# Side-chain swaps in a minibinder against a carboxymuconolactone decarboxylase family protein

The target was a carboxymuconolactone decarboxylase family protein from *Methermicoccus shengliensis*.

Target sequence: MPRAIAYAEKMDEGLGDALSSLYIEVWSEGDIPMKYKHLMAFAIAASNNNIESALKIVERLVKLGATRQEIIETLKLVMWTSGVQVFTDVAGPVMKELEKYGL

Starting binder: SDDDNGWKMDLLSVIGYQAKRVLKRLRRLLKSGKLGAGATKKGVRKAIRTAKTIIKDTAKVAAKPKPTRKEVKRLAKLVLANARELERLAN

The two are predicted to dock like this:
């Protein structure tokens, strides 16, 4: 269960129900293949300096067959669009996480 | 690996949870009788049966070694439709 849904339900039953529906809509397979949807989500999490979320998405990306090169390429986009400082903050943790998976 | 079950399993977990939530709310709606305009208790009972079927089918699919993308997509559509029907019946 995604943490956001679990927290929302504890706060307000209606919010929990709404977030569950949103999660299903966003994360159901659509026009963007699942690997690329996750690369986009990874770029967004990294750009927001949300390292915890970025690392969780990296774990999923590895299982989806993402390569080291694809993750590095995505980090290049983060650097260009969101700045060198954001890249510096997330690159180390991301590369360390990839080592855990032999990448 | 070509086949990843992780995103499917996460989605199935949320689908099953949502179906249980819809079932709970439908049961409360049936007990209260506070239905929306044009809604009937017969319609509420039908939506309850649908929610129960979604819960059962979602559990079956989640137990498989390799749930298919089509199975997960179908269940996602069904639970969202079930949730929309609850809102119609309640309002």
């Amino acid at each position: 269960m995604p943490r956001a849904i679990a927290y929302a339900e504890k706060m307000d039953e209606g919010l929990g129900d709404a977030l569950s529906s949103l999660y299903i809509e966003v994360w159901s397979e659509g026009d963007i293949p699942m690997k690329y949807k996750h690369l986009m989500a990874f770029a967004i999490a990294a750009s927001n300096n949300n390292i915890e979320s970025a690392l969780k998405i990296v774990e999923r990306l590895v299982k989806l067959g993402a390569t080291r090169q694809e993750i590095i390429e995505t980090l290049k986009l983060v650097m260009w669009t969101s700045g060198v400082q954001v890249f510096t903050d997330v690159a180390g943790p991301v590369m360390k996480e990839l080592e855990k998976y032999g990448l | 690996s070509d086949d990843d079950n992780g995103w499917k399993m996460d989605l199935l977990s949320v689908i099953g949870y949502q179906a249980k939530r819809v079932l709970k709310r439908l049961r409360r709606l049936l007990k209260s009788g506070k239905l929306g305009a044009g809604a009937t208790k017969k319609g509420v009972r039908k939506a309850i049966r649908t929610a129960k079927t979604i819960i059962k089918d979602t559990a079956k699919v989640a137990a498989k070694p390799k749930p298919t993308r089509k199975e997960v997509k179908r269940l996602a559509k069904l639970v969202l439709a079930n949730a929309r029907e609850l809102e119609r019946l309640a309002n």

All structures were computer models, and the effects on binding were predicted from them, not measured.

## Round 1: S13E + R28T + K70R

Binder S13 grazed target M1, R28 formed a salt bridge with target E13, and K70 had no lasting contact. The swaps were expected to enhance affinity, and this design became the parent. The new glutamate lay against target M1 and hydrogen-bonded to its backbone, while T28 and R70 stayed clear. Reaching the target's N-terminus may have outweighed the lost bridge.

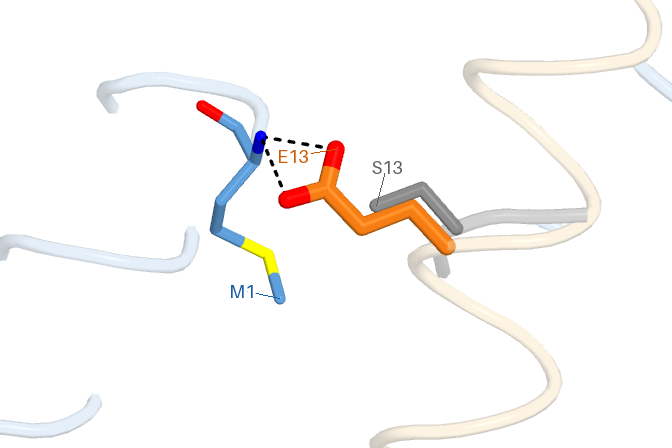
S13E beside target M1, with the old side chain gray, the new one orange and target residues blue. The close-ups each come from a single predicted structure, whose polar contacts are dashed; the text goes by what most predictions agree on, which may be fewer bonds.

## Round 2: V14F + Y17L + Q18D

On helix 1, V14 nestled among target P2, I5, S20, Y23 and I24, Y17 met target M1 and E9, and Q18 hydrogen-bonded to target S21 and the D17 backbone. A large reduction in affinity was expected, so the parent stayed. No reliable complex emerged. Phenylalanine may have crowded the valine's site, and aspartate may have been repelled by target D17.

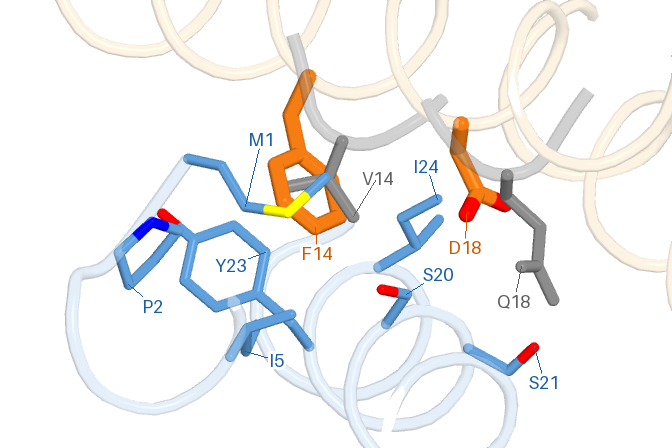
V14F and Q18D with target M1, P2, I5, S20, S21, Y23 and I24.

## Round 3: D4I + D10W + R69Y

Binder D4 rested against target K63 and L64, while D10 and R69 formed salt bridges with target R60 and E29, respectively. Replacing them was expected to reduce affinity sharply. The model could not place the binder with confidence, plausibly because neutral side chains could sustain neither bridge.

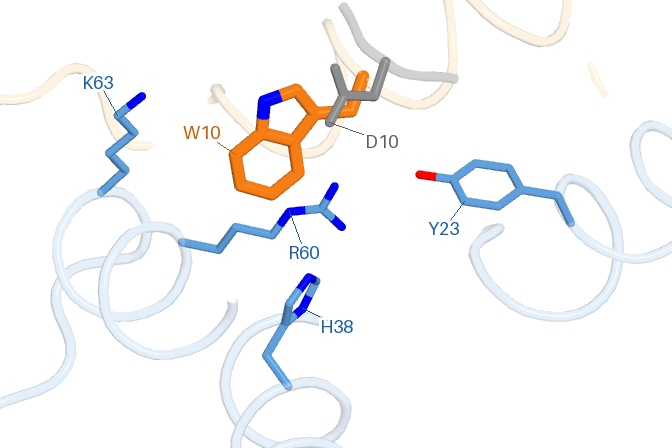
D10W with target Y23, H38, R60 and K63.

## Round 4: V14L + I15F

Binder V14 occupied its largely nonpolar site, and neighbouring I15 touched target I24. Enlarging both was expected to reduce affinity greatly. No dependable binding geometry was found. Since both replacements were hydrophobic, size or shape was the likelier problem.

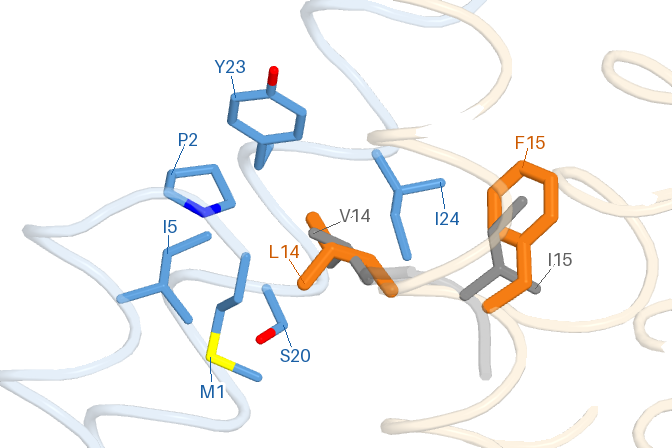
V14L and I15F with target M1, P2, I5, S20, Y23 and I24.

## Round 5: R21K + R69Q + A76V

Binder R21 bridged to target E13 and D17. On helix 3, R69 paired with target E29 and A76 brushed target I24 and S28. Affinity was expected to fall steeply. Yet K21 kept both bridges and added target E9, Q69 hydrogen-bonded to E29, and V76 met I24 and S28 more fully. Losing the charge at 69, and binder Q18's bond to the target D17 backbone, may have mattered, but the contacts did not explain so large a drop.

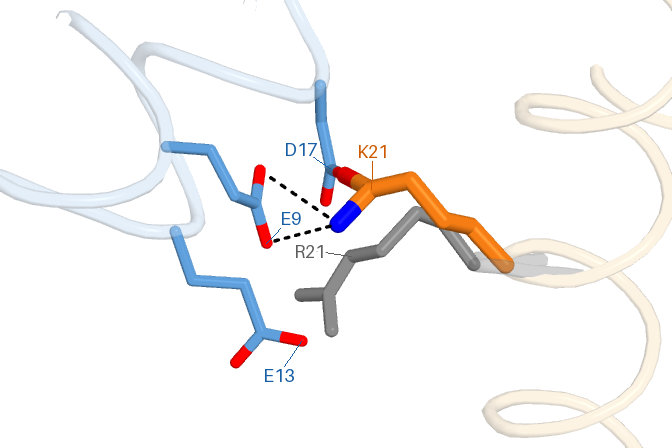
R21K with target E9, E13 and D17.

## Round 6: E13R + R21Y + L80I

Binder E13 held the backbone of target M1, R21 paired with target E13 and D17, and L80 on helix 3 lay against target S21 and I24. These swaps were expected to reduce affinity substantially. I80 kept the leucine's partners, but R13 lost the hydrogen bond and Y21 touched the acids without balancing their charge. Binder R25 also lost its bridge to target D17, so weaker charge pairing probably contributed.

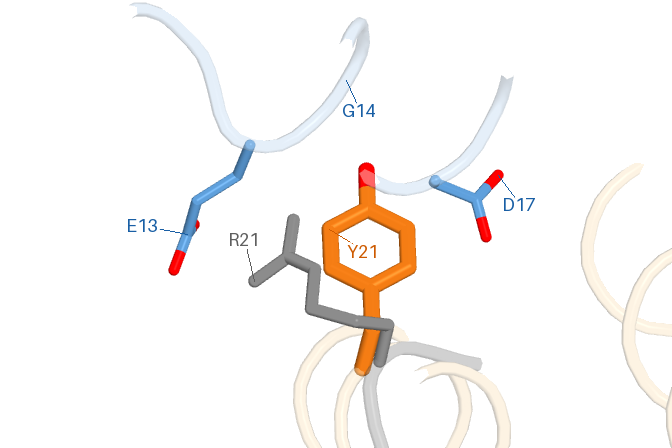
R21Y with target E13, G14 and D17.

## Round 7: V14G + I15V

Binder V14 and I15 together covered target I24, with V14 also reaching P2, I5, S20 and Y23. Shrinking them was expected to reduce affinity severely, and the binder's placement became uncertain. Glycine would leave a cavity and could loosen the helix. Alongside rounds 2 and 4, this suggested a site closely fitted to valine, although position 14 never changed alone.

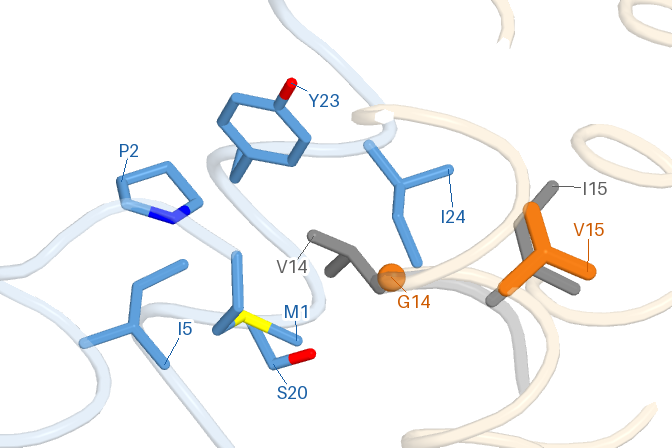
V14G and I15V with target M1, P2, I5, S20, Y23 and I24.

## Round 8: L11V + Y17R

Binder L11 sat against target Y23, I24 and S28, and Y17 against target M1 and E9. The pair was expected to reduce affinity. V11 exchanged the leucine's partners for target W27. R17 bridged to target E9, but binder R21 lost its bridge to target E13. One ion pair thus replaced another, apparently without repaying the altered packing.

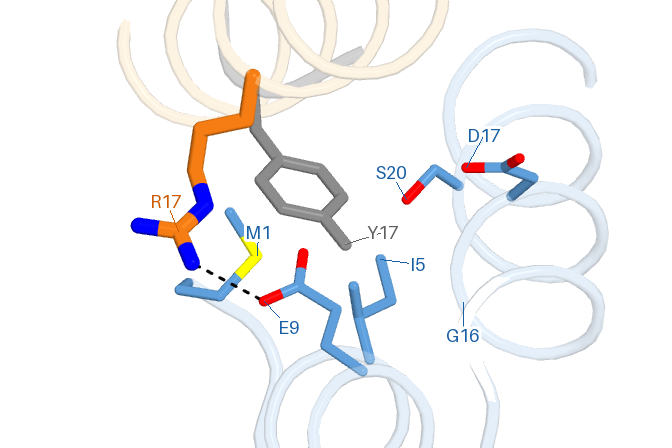
Y17R with target M1, I5, E9, G16, D17 and S20.

## Round 9: D2Y + G6D + I15F

Binder D2, in a loop, skimmed target L64, G6 lightly touched target R60, and I15 met target I24. Lower affinity was expected. Y2 reached target L64 and G65, and D6 formed a salt bridge with target K63. F15 still touched I24, but binder L11 shifted from I24 to W27. The ring may have displaced its neighbour, offsetting the added contacts.

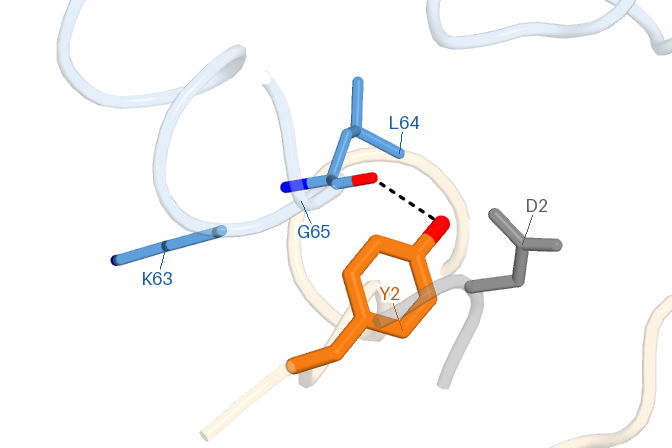
D2Y with target K63, L64 and G65, the old binder laid onto the new pose.

## Round 10: R69I + A76K + V79T

Along helix 3, R69 bridged to target E29, A76 grazed target I24 and S28, and V79 just reached I24. The combination was expected to reduce affinity. K76 gained a bridge to target E25, whereas I69 touched E29 without pairing and T79 remained marginal. Binder Q18 lost its hold on target S20 and the D17 backbone, hinting that the longer residue at 76 had nudged helix 1.

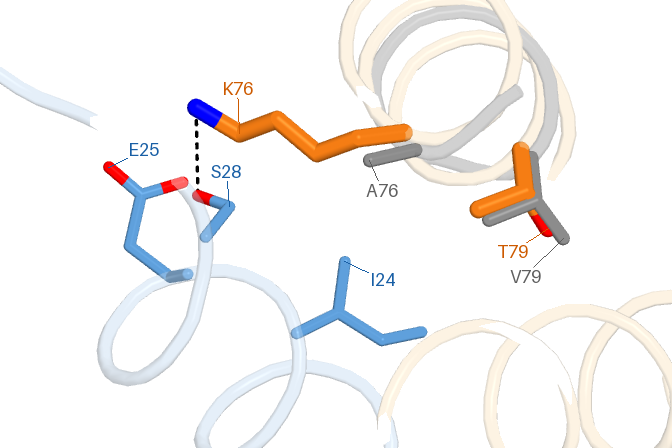
A76K and V79T with target I24, E25 and S28.

## Round 11: M9L + L11A + T28R

Of these binder residues, only L11 engaged the target consistently, at Y23, I24 and S28. The swaps were expected to reduce affinity markedly, and no trustworthy complex was obtained. Alanine was the main suspect, since it would uncover nonpolar surface and R28 merely restored a starting residue.

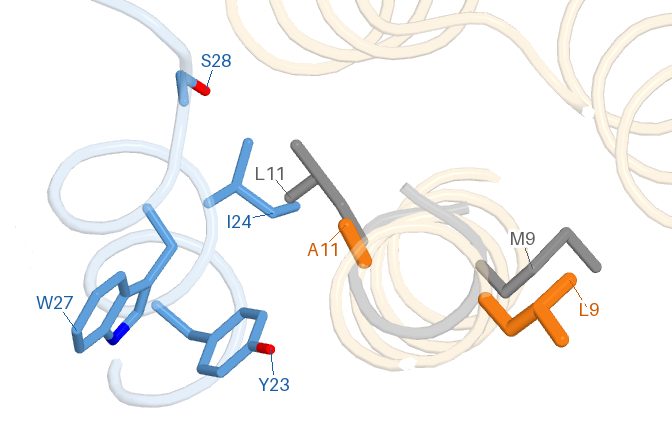
L11A and M9L with target Y23, I24, W27 and S28.

## Round 12: L11F + R25M

Binder L11 covered target Y23, I24 and S28, while R25 formed a salt bridge with target D17. A major loss of affinity was expected. The model settled on no convincing arrangement, leaving the cost of the bulkier ring inseparable from that of the missing charge.

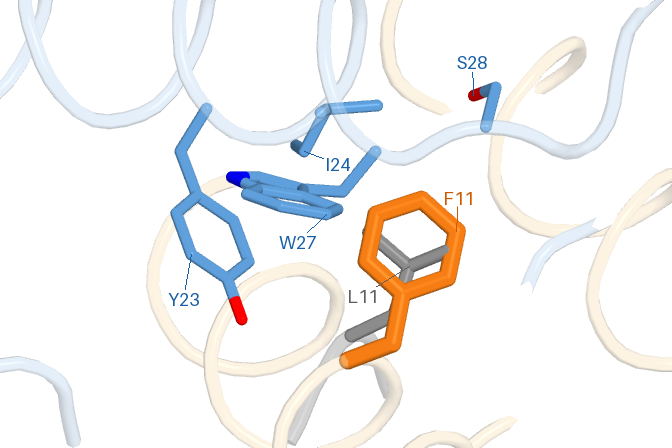
L11F with target Y23, I24, W27 and S28.

## Round 13: W7D + E13S + K41R

Binder W7 leaned on target M34, E13 hydrogen-bonded to target M1, and K41 on helix 2 had no stable partner. This set was expected to reduce affinity. D7 touched target R60 without forming a bridge, S13 only grazed M1, and R41 remained unengaged. Although binder R69 now reached M34, losing the indole and the backbone bond probably cost more.

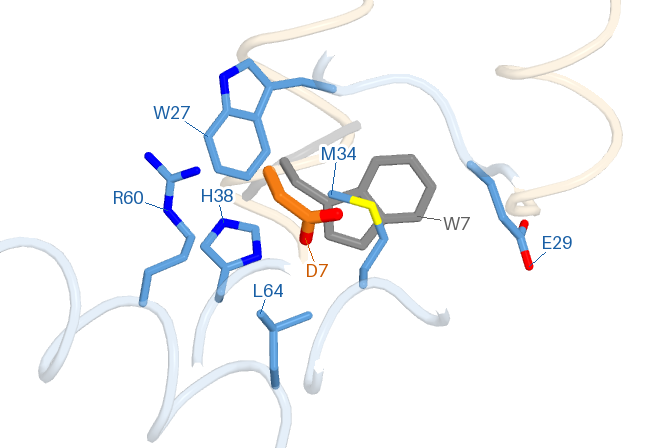
W7D with target W27, E29, M34, H38, R60 and L64.

## Round 14: D10N + R21Y + K73R

Binder D10 paired with target R60, R21 paired with target E13 and D17, and K73 brushed target E29. Affinity was expected to decline. N10 made only faint contact with target Y23 and R60, and R73 remained peripheral. As in round 6, Y21 formed no bridges and binder R25 released target D17, again implicating lost charge pairing.

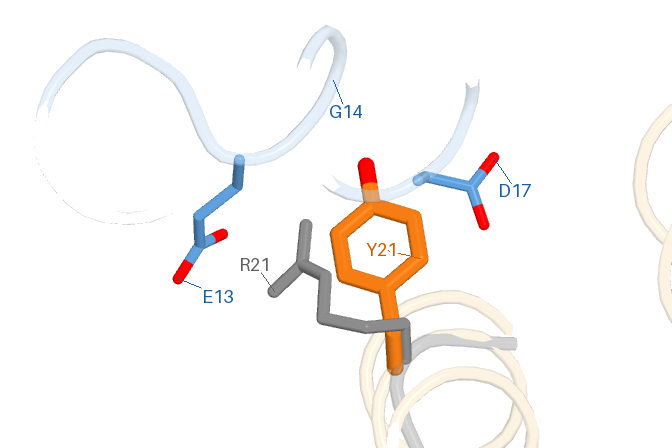
R21Y with target E13, G14 and D17.

## Round 15: D2F + L11M + E13T

Binder D2 lay at the edge of target L64, L11 against target Y23, I24 and S28, and E13 on target M1. Together the swaps were expected to reduce affinity. F2 met target R60, and M11 added W27 to the leucine's partners. T13 touched M1 without the backbone hydrogen bond, a loss the broader contact apparently could not offset.

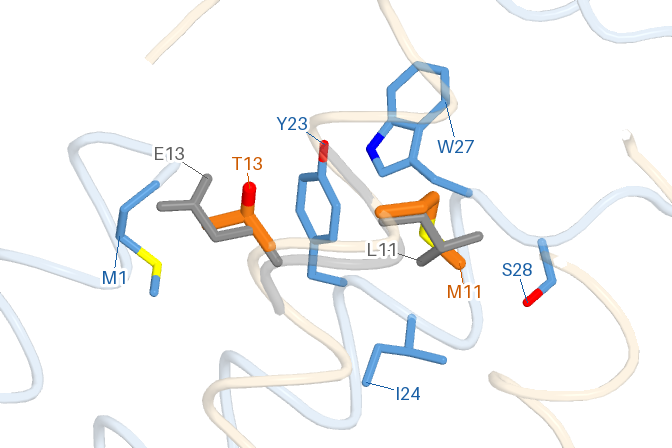
L11M and E13T with target M1, Y23, I24, W27 and S28.

## Round 16: G6D + Q18R

Binder G6 skimmed target R60, while Q18 touched target S20 and I24 and hydrogen-bonded to S21 and the D17 backbone. The pair was expected to enhance affinity greatly, and this design became the parent. D6 formed a salt bridge with target K63. R18 preserved the glutamine's contacts and also lay along target D17, where positive charge should be welcome. The same D6 bridge had accompanied a predicted loss in round 9, so either R18 supplied much of the gain or that round's other swaps had masked a benefit.

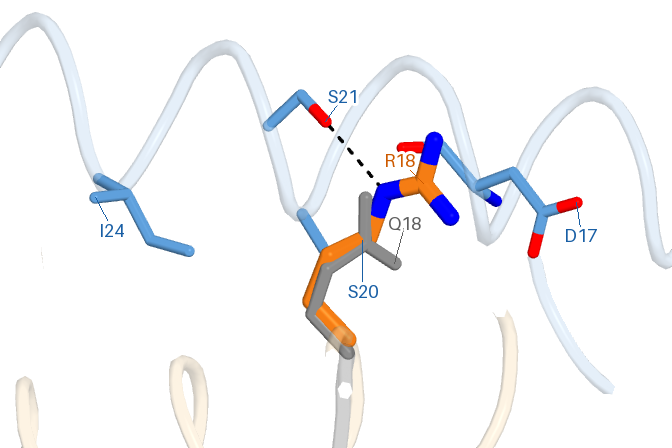
Q18R with target D17, S20, S21 and I24.

## Round 17: D6Y + L11F + V79T

Binder D6 now bridged to target K63, L11 met target Y23, I24 and S28, and V79 grazed target I24. Reduced affinity was expected relative to the new parent. Y6 touched K63 without an ion pair, a likely cost even though binder R18 gained one with target D17. T79 changed little. F11 kept the leucine's partners and added W27, so the ring could be accommodated here and might not alone explain round 12.

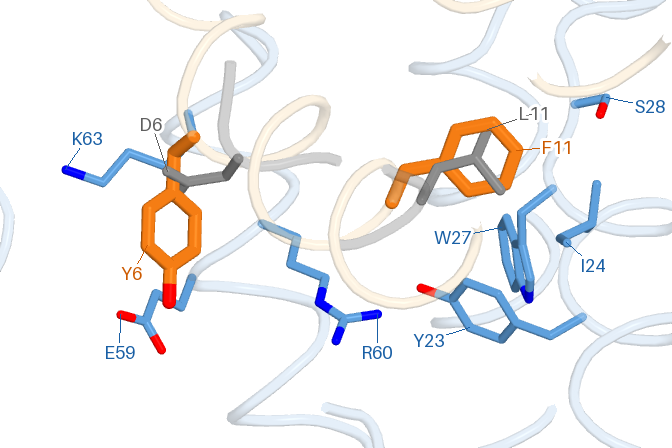
L11F and D6Y with target Y23, I24, W27, S28, E59, R60 and K63.

## Round 18: I15A + R69L

Binder I15 rested on target I24, and R69 formed its bridge with target E29. Exchanging them was expected to reduce affinity. A15 scarcely reached I24, and L69 lay against E29 with no charge to offer. Either the thinner packing or the missing ion pair could have been responsible.

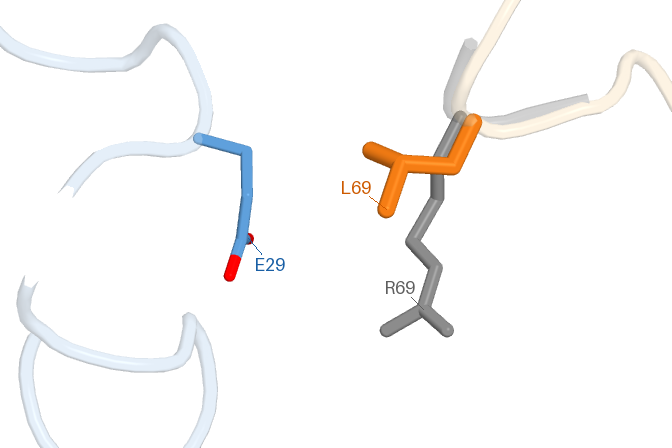
R69L with target E29.

## Round 19: D4W + Y17S + R18S

Binder D4 brushed target K63 and L64, Y17 spanned target M1, I5, E9 and S20, and R18 engaged target D17, S20, S21 and I24. The swaps were expected to reduce affinity drastically. W4 found no lasting partner, and both serines made only glancing contact. Binder R21 shifted toward target E9 and S20, and both it and binder K24 lost their bridges to target E13. The serines were probably too short to support the middle of the interface.

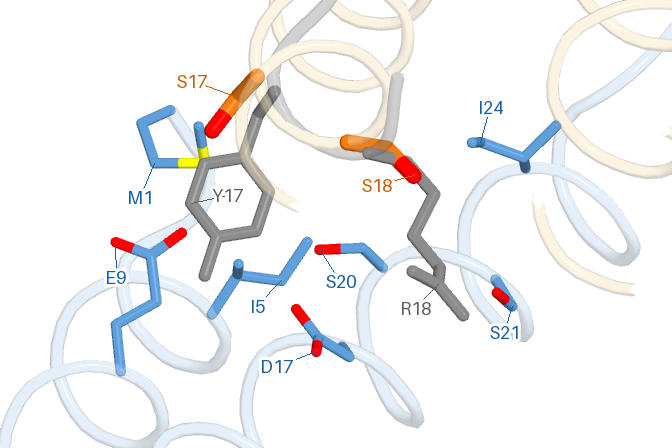
Y17S and R18S with target M1, I5, E9, D17, S20, S21 and I24.

## The design carrying G6D + S13E + Q18R + R28T + K70R

The round 16 design was the best overall, with a confidently modelled interface and a predicted affinity far above that of the starting binder.

Final binder: SDDDNDWKMDLLEVIGYRAKRVLKRLRTLLKSGKLGAGATKKGVRKAIRTAKTIIKDTAKVAAKPKPTRREVKRLAKLVLANARELERLAN

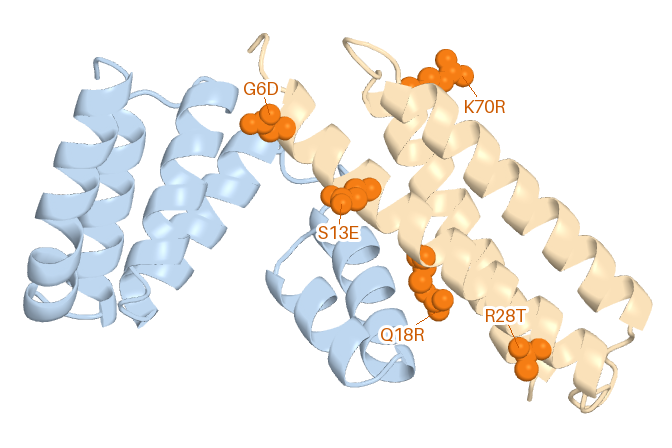
The final complex, with the target pale blue, the binder pale orange and side chains that differ from the start as orange spheres.

Because swaps always came in groups, preferences at single positions remained inferences. The predictions favored a closely fitted nonpolar centre on helix 1: valine at binder position 14 among target P2, I5, S20, Y23 and I24, with L11 and I15 also covering I24. Binder Y17 provided a broad surface for the target's N-terminal region, W7 covered target M34, and L80 on helix 3 met target S21 and I24.

Around this centre, the predictions favored complementary charge and backbone hydrogen bonds. Binder R18, R21, K24 and R25 faced the acidic patch at target E13 and D17, and R69 paired with target E29. Aspartates at binder positions 6 and 10 matched target K63 and R60, while glutamate at 13 reached the backbone of target M1.

The predictions argued against resizing binder positions 11, 14 and 15, shortening 17 and 18, or neutralizing the salt bridges at 6, 10, 21, 25 and 69. Aromatic residues added near the binder's N-terminus never accompanied a gain. The favored designs added polar contacts while leaving the central packing intact.